Edits at the interface of a nanobody and a bacterial lumazine-binding protein

The target was a bacterial lumazine-binding protein, or one domain of it: MHHSSTNDDIAAIQQAALDYLESQHNLDPAQMQRSIHPRMVKRTFWTHRGTGKQYLREASAEEMILLAASYNRDGDKFPATPRKTVEILDVQASVASVKLTADEWIDYMHLVKINDQWTVINVLWAYHDQDLHR

The starting nanobody, numbered sequentially along its chain, was: QVKLQESGGGLVQPGGSLRLSCASSVPIDDLSTMGWYRQAPGKQRELVAGILFQDVEAYADSVKGRFTISRDDAKNTVFLQMNSLTTEDTAVYYCNAKDYDEETASDYWGQGTQVTVSS

Folding the sequences together gives this model.
């Protein structure tokens, strides 16, 4: 019982993950900002085309807020009913692990509850087609 | 070490245009993210435009439709075209980049270029 999450925590975790993705659908940087901690980092692997070496790419919370405002500007980055499948993998007190599946990519997320608010602090993502990481 | 050098700032009247340049000492393809930040007196530095994940052009709401970020790979240069300028755009503008070298995974910053929008 002491490590079980409440229904309110489960709903808040799901909502933070959905806000992260839906902000990009909706061109809503305030929605993105509410979903993420200011120190959030989004990371993935990449391959440099010229050398073939793999390296880590990252985007900051500020960069993701900017991306939310612009990514779907032309209305063509998502289908009419975008995929937004949230799977909570584990919740332990004030931390959680989530798998968020979008149309083109997957986000593995870590969330934290600070001052009674759940936000995303880490995203490790990849395209479904991993050949696109170049 | 990546070196970034901004140019193109200056004094312009409201409604005017300026084009900022950020020359990189390395090819743009060697950089994972490039962006333009600005800092007005007494305010925190803010990201106004970026090329994220090498090809996603992104803009802050305050500059959407007025500013355009672009790149010229042959010149190792990123540009910020600023149109319909207002006094709210007055700031020092900084170019920022990150390289993909794991050993030096640090931000690189230019020196800044002043943009002043005034009657």
């Amino acid at each position: 019982m002491h490590h079980s999450s409440t229904n309110d925590d489960i709903a808040a975790i799901q909502q933070a993950a959905l806000d992260y993705l839906e902000s990009q659908h909706n061109l809503d940087p305030a929605q993105m900002q509410r979903s993420i901690h200011p120190r959030m980092v989004k990371r993935t692997f990449w391959t440099h085309r010229g050398t073939g070496k793999q390296y880590l790419r990252e985007a900051s919370a500020e960069e993701m807020i900017l991306l939310a405002a612009s990514y779907n500007r032309d209305g063509d980055k998502f289908p009419a009913t975008p995929r937004k499948t949230v799977e909570i993998l584990d919740v332990q007190a004030s931390v959680a692990s989530v798998k968020l599946t979008a149309d083109e990519w997957i986000d593995y997320m870590h969330l934290v509850k600070i001052n009674d608010q759940w936000t995303v602090i880490n995203v490790l993502w990849a395209y479904h087609d991993q050949d696109l990481h170049r | 070490q990546v070196k970034l050098q901004e140019s193109g700032g200056g004094l312009v009247q409201p409604g005017g245009s300026l084009r900022l340049s950020c020359a990189s000492s390395v090819p743009i393809d060697d950089l994972s993210t490039m962006g333009w930040y600005r800092q007005a007196p007494g305010k925190q530095r803010e990201l106004v435009a970026g090329i994220l994940f090498q090809d996603v052009e992104a803009y802050a709401d305050s500059v959407k439709g007025r500013f355009t970020i672009s790149r010229d790979d042959a010149k190792n240069t990123v540009f910020l075209q600023m149109n319909s300028l207002t006094t709210e755009d007055t700031a020092v503008y900084y170019c920022n980049a990150k390289d993909y070298d794991e050993e030096t995974a640090s931000d690189y910053w230019g020196q800044g270029t002043q943009v002043t929008v005034s009657s």

All structures and outcomes described here were computed, and none was tested experimentally.

The first trial, Lys98His + Tyr100Glu, was predicted to be severely damaging. In the starting CDR3, Lys98 formed a salt bridge with target Glu63, and Tyr100 lay against target His48 and Tyr55. The edited nanobody could not be placed reliably on the target. Losing a positive charge beside Glu63 and adding a negative one against aromatic rings were both plausible causes, but could not be separated.

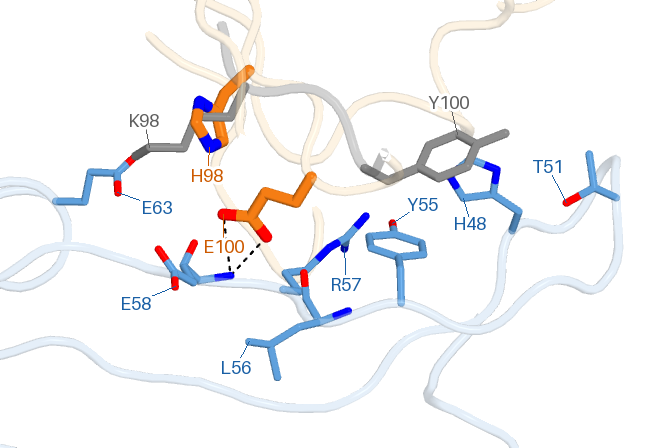
Lys98His + Tyr100Glu, with the old side chains in gray, the new ones in orange, and target residues including His48, Tyr55 and Glu63 in blue. Only one of the repeated predictions is pictured each time, with dashes for its possible hydrogen bonds; the text goes by what most predictions agree on, which may be fewer bonds.

Asp30Asn + Val56Ile was predicted to be tolerated, without advantage. In CDR1, the amide of Asn30 preserved the hydrogen bond to target His48, suggesting that this bond needed no charge. In CDR2, Val56 had touched target Leu67 and Tyr71, whereas isoleucine rested on Tyr71 alone. The starting sequence remained the working design.

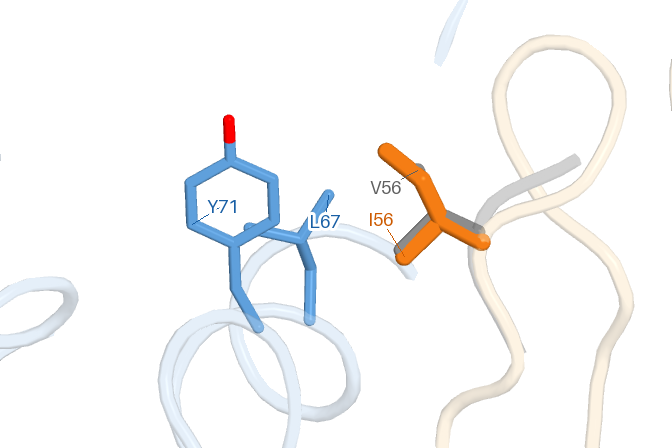
Val56Ile beside target Leu67 and Tyr71.

With Ser32Lys + Tyr59Val, predicted affinity decreased sharply. Ser32 in CDR1 had only grazed target Tyr55 and Arg57, while Tyr59 in CDR2 made a backbone hydrogen bond to target Ser70. No dependable complex emerged after the edits. Lysine may have been repelled by Arg57, although the loss of the tyrosine could also have contributed.

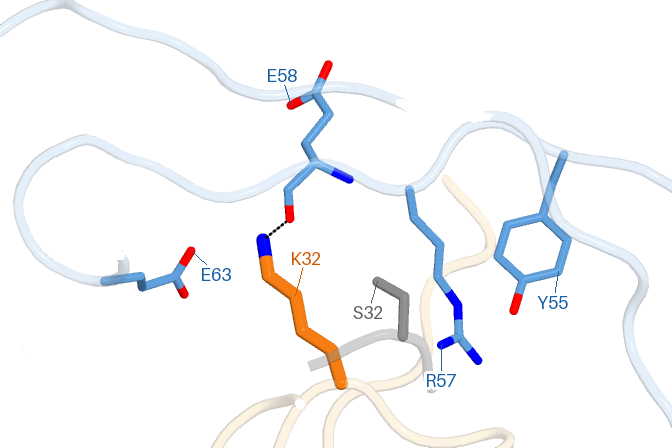
Ser32Lys with target Tyr55, Arg57, Glu58 and Glu63.

Ser32Glu was predicted to be advantageous and was carried forward into the working design. Where serine had scarcely reached the target, glutamate lay against its Tyr55 and Arg57 and formed a salt bridge with the arginine. Greater reach and a complementary charge apparently outweighed the losses elsewhere: the hydrogen bond from binder Asp30 to target His48, and the contacts of binder Leu52 and Val56 with target Glu63 and Tyr71, respectively.

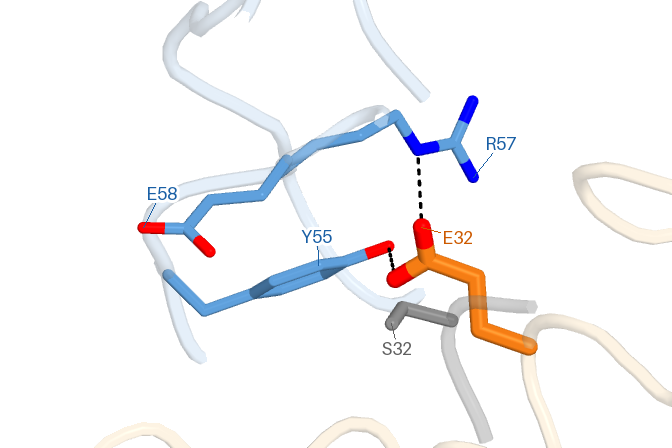
Ser32Glu with target Tyr55, Arg57 and Glu58.

Glu32Asp + Glu57Pro ranked about level with the new working design and was not retained. The shorter Asp32 kept the packing and the salt bridge to target Arg57, and added a hydrogen bond to target Tyr55. In CDR2, Glu57 had made a backbone hydrogen bond to target Arg73, but proline merely brushed that residue and target Ser70. A gain at one position may have offset a loss at the other.

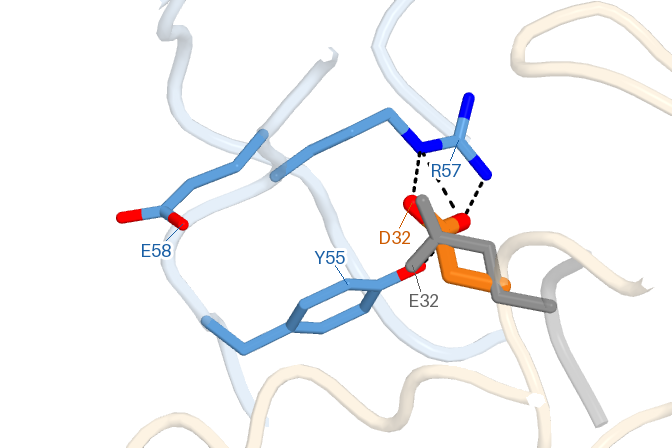
Glu32Asp with target Tyr55, Arg57 and Glu58.

The Phe53Asn variant was predicted to bind more weakly. In the working design, this CDR2 ring covered target Arg57, Ala59 and Leu67, whereas the small, polar asparagine kept only the contact with Arg57. The lost nonpolar packing probably explained the decline, which occurred despite a new hydrogen bond from binder Glu102 to the backbone of target Leu56.

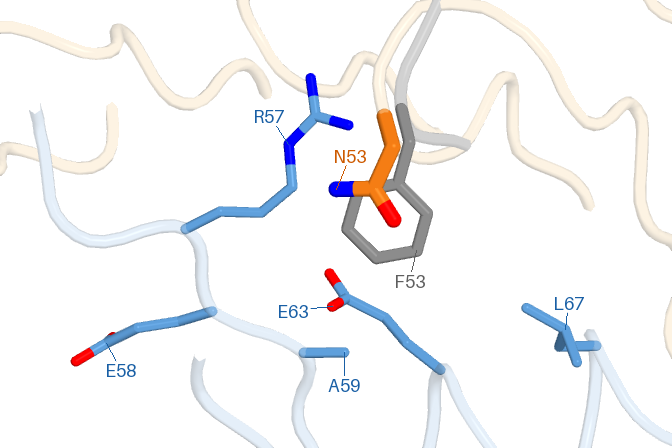
Phe53Asn among target residues including Arg57, Ala59 and Leu67.

Ala58Phe ranked far lower than the working design. The methyl group of Ala58 in CDR2 had rested on Leu66 in a target helix, and with phenylalanine no convincing binding arrangement was found. Since both side chains are hydrophobic, the likely difficulty was size, with too little room for a ring against the helix.

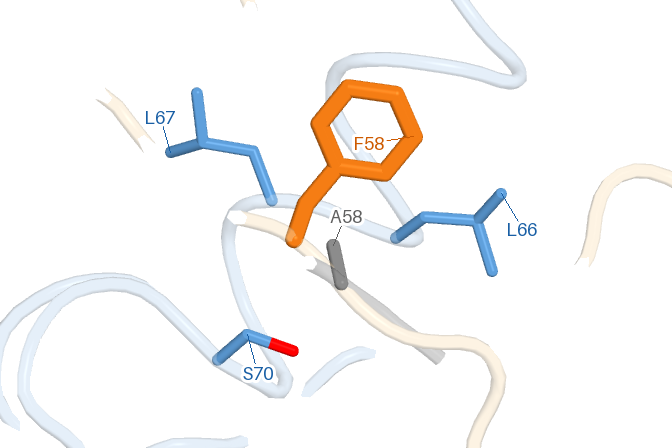
Ala58Phe beside target Leu66, Leu67 and Ser70.

Leu52Gln brought a large decrease in predicted affinity. Leu52 in CDR2 had lain against target Leu67, and after the edit the nanobody's position became uncertain. Glutamine is similar to leucine in size, so the probable cost was that of placing a polar amide against a hydrocarbon side chain that offered it no hydrogen bonds.

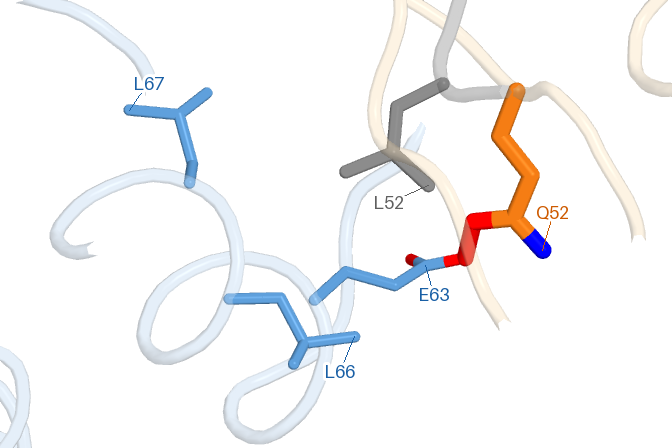
Leu52Gln beside target Glu63, Leu66 and Leu67.

Glu57Pro + Glu103Tyr was predicted to be damaging. Proline again removed the backbone hydrogen bond to target Arg73, while CDR3 position 103 had no persistent target contact before or after. Binder Tyr100 also lost its contact with target His48, although other contacts appeared, including a salt bridge from binder Asp29 to target Arg49. The result was consistent with a cost from proline, but an indirect effect of Glu103Tyr could not be excluded.

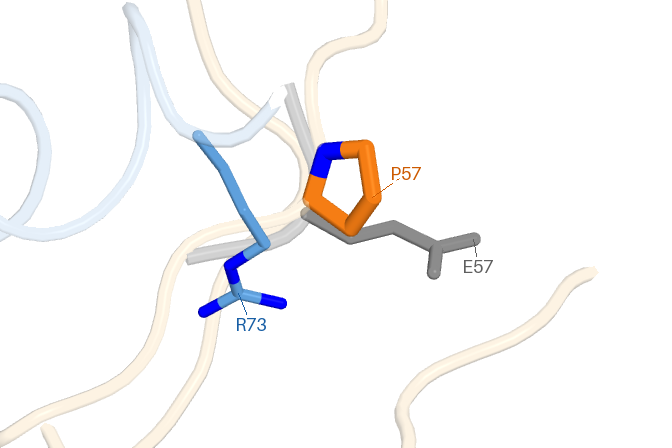
Glu57Pro beside target Arg73.

With Phe53Arg, the nanobody was predicted to bind far more weakly. The ring that had packed against target Arg57, Ala59 and Leu67 was gone, and no reliable complex was obtained. Arginine would bring a charge onto a partly nonpolar patch and close to the like charge of target Arg57, which might explain why it fared worse than asparagine.

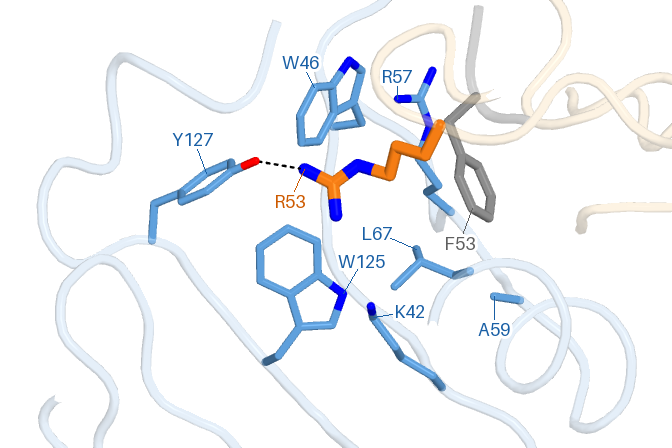
Phe53Arg among target residues including Lys42, Arg57, Ala59, Leu67 and Trp125.

Tyr100Gln left predicted affinity essentially unchanged and was not adopted. Glutamine lay against target His48 and Tyr55 as tyrosine had, and binder Val56 regained its contact with target Tyr71. Position 100 therefore seemed able to cover this surface without an aromatic ring of its own.

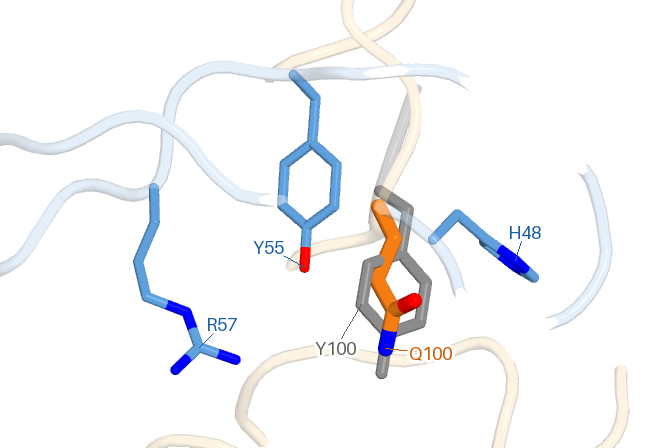
Tyr100Gln with target His48, Tyr55 and Arg57.

Glu32Arg + Gly50Val ranked lower. Arg32 left target Tyr55 and Arg57 and formed salt bridges with target Glu58 and Glu63, while CDR2 position 50 remained in marginal contact with target Leu66. The nanobody shifted, and its framework residue Leu47 lost both a backbone hydrogen bond to target Glu62 and its packing against Glu62 and Glu63. The new salt bridges appeared not to repay this disruption, although neither edit was tested alone.

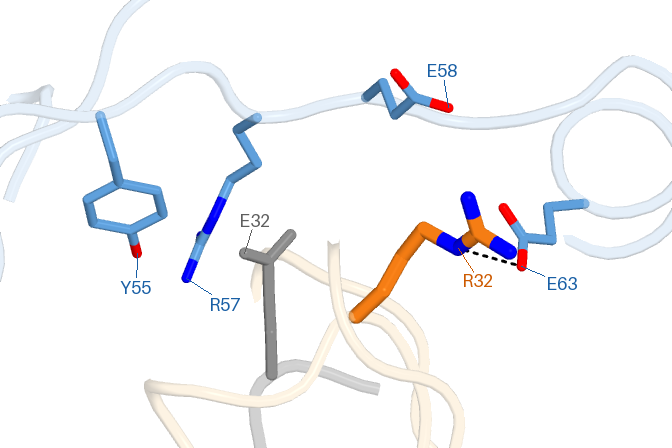
Glu32Arg with target Tyr55, Arg57, Glu58 and Glu63.

Glu102Gly was predicted to be tolerated, and the working design stayed as it was. Glu102 in CDR3 had leaned on target Tyr55, whereas glycine only skimmed target Gln54 and Tyr55. That the whole side chain could be removed suggested that its packing contributed little in this design.

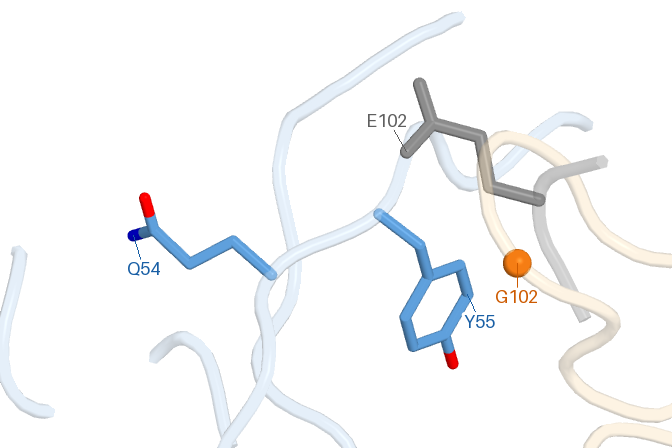
Glu102Gly beside target Gln54 and Tyr55.

For Phe53Glu + Tyr100Glu, predicted affinity decreased steeply. Binder Phe53 had covered target Arg57, Ala59 and Leu67, and binder Tyr100 had covered target His48 and Tyr55. With carboxylates at both positions, the interface could not be modelled with confidence. Removing water from charged groups is costly, and this probably disfavored them at these packing sites, though each edit's share was unknown.

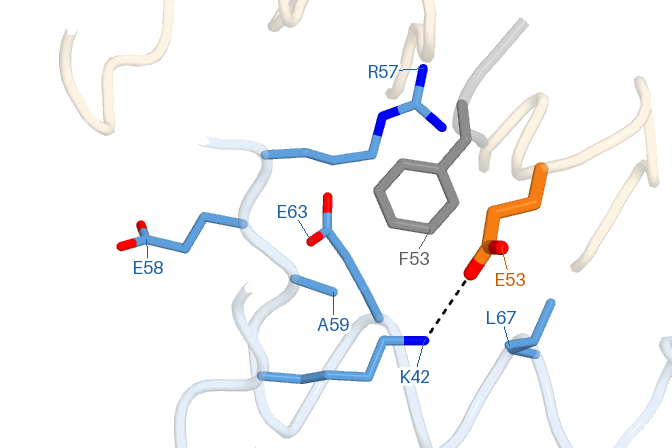
Phe53Glu among target residues including Arg57, Ala59, Glu63 and Leu67.

Asp29Phe ranked about the same as the working design and was set aside. Asp29 in CDR1 had only slight contact with target His48, whereas phenylalanine lay against target Arg49 and made a backbone hydrogen bond to it. Binder Phe53 gained target Trp46 and Trp125 but lost Ala59, and binder Tyr59 lost its bond to target Ser70. Contacts seemed to have been redistributed without net benefit.

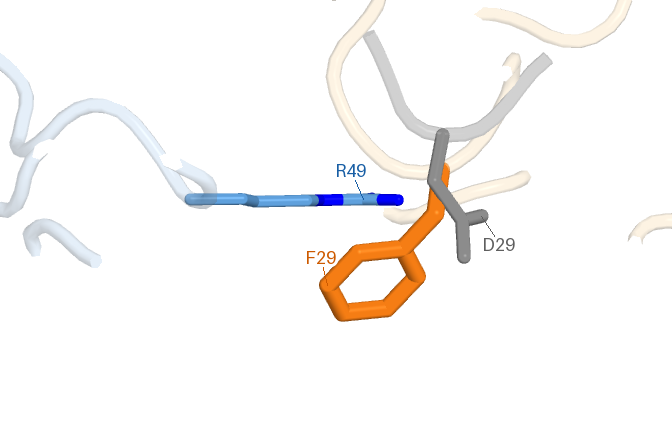
Asp29Phe beside target Arg49.

The Glu32Asp + Tyr100Leu variant was predicted to bind more tightly and became the working design. Asp32 gave up glutamate's packing on target Arg57 but kept the salt bridge, and it both touched and hydrogen-bonded to target Tyr55. Leu100 preserved the packing against target His48 and Tyr55. Elsewhere, binder Asp29 gained a backbone hydrogen bond to target His48, and binder Lys98 and Glu102 bonded to the backbone of target Glu58 and Leu56, respectively. The smaller side chains may have let the loops settle against this target strand, but neither edit could be credited alone.

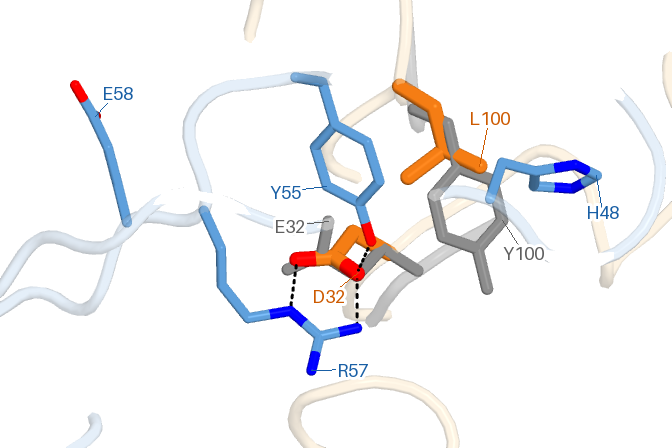
Glu32Asp + Tyr100Leu with target His48, Tyr55, Arg57 and Glu58.

Asp32Gln + Tyr59Ile decreased predicted affinity. Gln32 lay against target Tyr55 and Arg57 and bonded to the backbone of target Leu56 and Glu58, but it lacked aspartate's salt bridge and hydrogen bond to Tyr55. Binder Lys98 also lost its bond to target Glu58. Binder Ile59 made a backbone hydrogen bond to target Ser70, which tyrosine had only grazed in the working design. The missing negative charge was a plausible cause, although the isoleucine may have contributed.

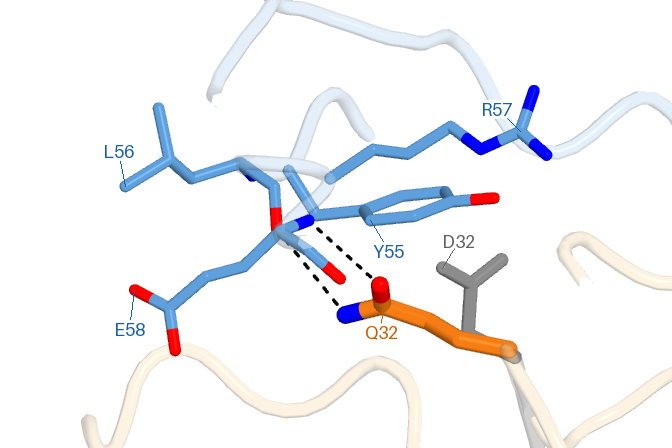
Asp32Gln with target Tyr55, Leu56, Arg57 and Glu58.

The best design overall carried Ser32Asp + Tyr100Leu relative to the start, having reached aspartate by way of glutamate. It ranked far higher than the starting nanobody, and its interface was predicted with confidence.

Its sequence was: QVKLQESGGGLVQPGGSLRLSCASSVPIDDLDTMGWYRQAPGKQRELVAGILFQDVEAYADSVKGRFTISRDDAKNTVFLQMNSLTTEDTAVYYCNAKDLDEETASDYWGQGTQVTVSS

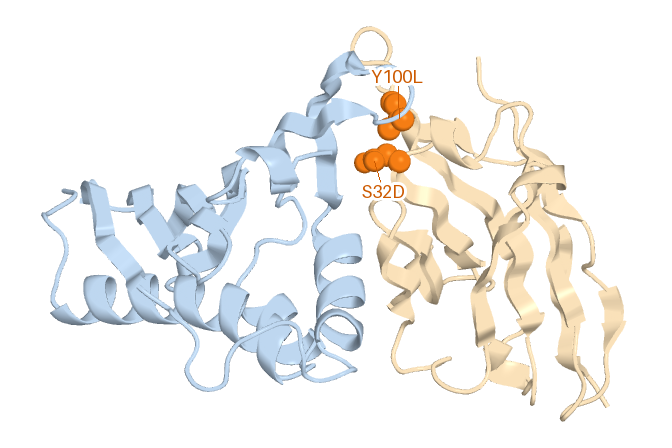
The final complex, with the target in pale blue, the nanobody in pale orange, and its edited side chains Asp32 and Leu100 as orange spheres.

Taken together, the predictions favored an acidic side chain at binder position 32, facing target Tyr55 and Arg57. Glutamate there was the only edit predicted to be advantageous on its own, and aspartate served in the best design, whereas pairs of edits containing lysine, arginine or glutamine at that position ranked lower. Against target His48 and Tyr55, binder position 100 suited an uncharged side chain able to pack. Tyrosine and glutamine were comparable, leucine ranked highest in combination with Asp32, and glutamate appeared only in pairs predicted to be severely damaging.

Around target Leu66 and Leu67, the predictions favored nonpolar CDR2 side chains of fitting size: leucine at 52, phenylalanine at 53 and a small alanine at 58. The best design also kept framework Leu47 against this helix, Lys98 paired with target Glu63, and the backbone bond from binder Glu57 to target Arg73, although no single edit isolated their importance. Binder positions 29, 30, 56 and 102 tolerated the replacements tried. The changes to avoid, on these predictions, were polar or charged groups at binder positions 52 and 53, bulk at 58 and, less certainly, positive charge at 32, negative charge at 100 and proline at 57.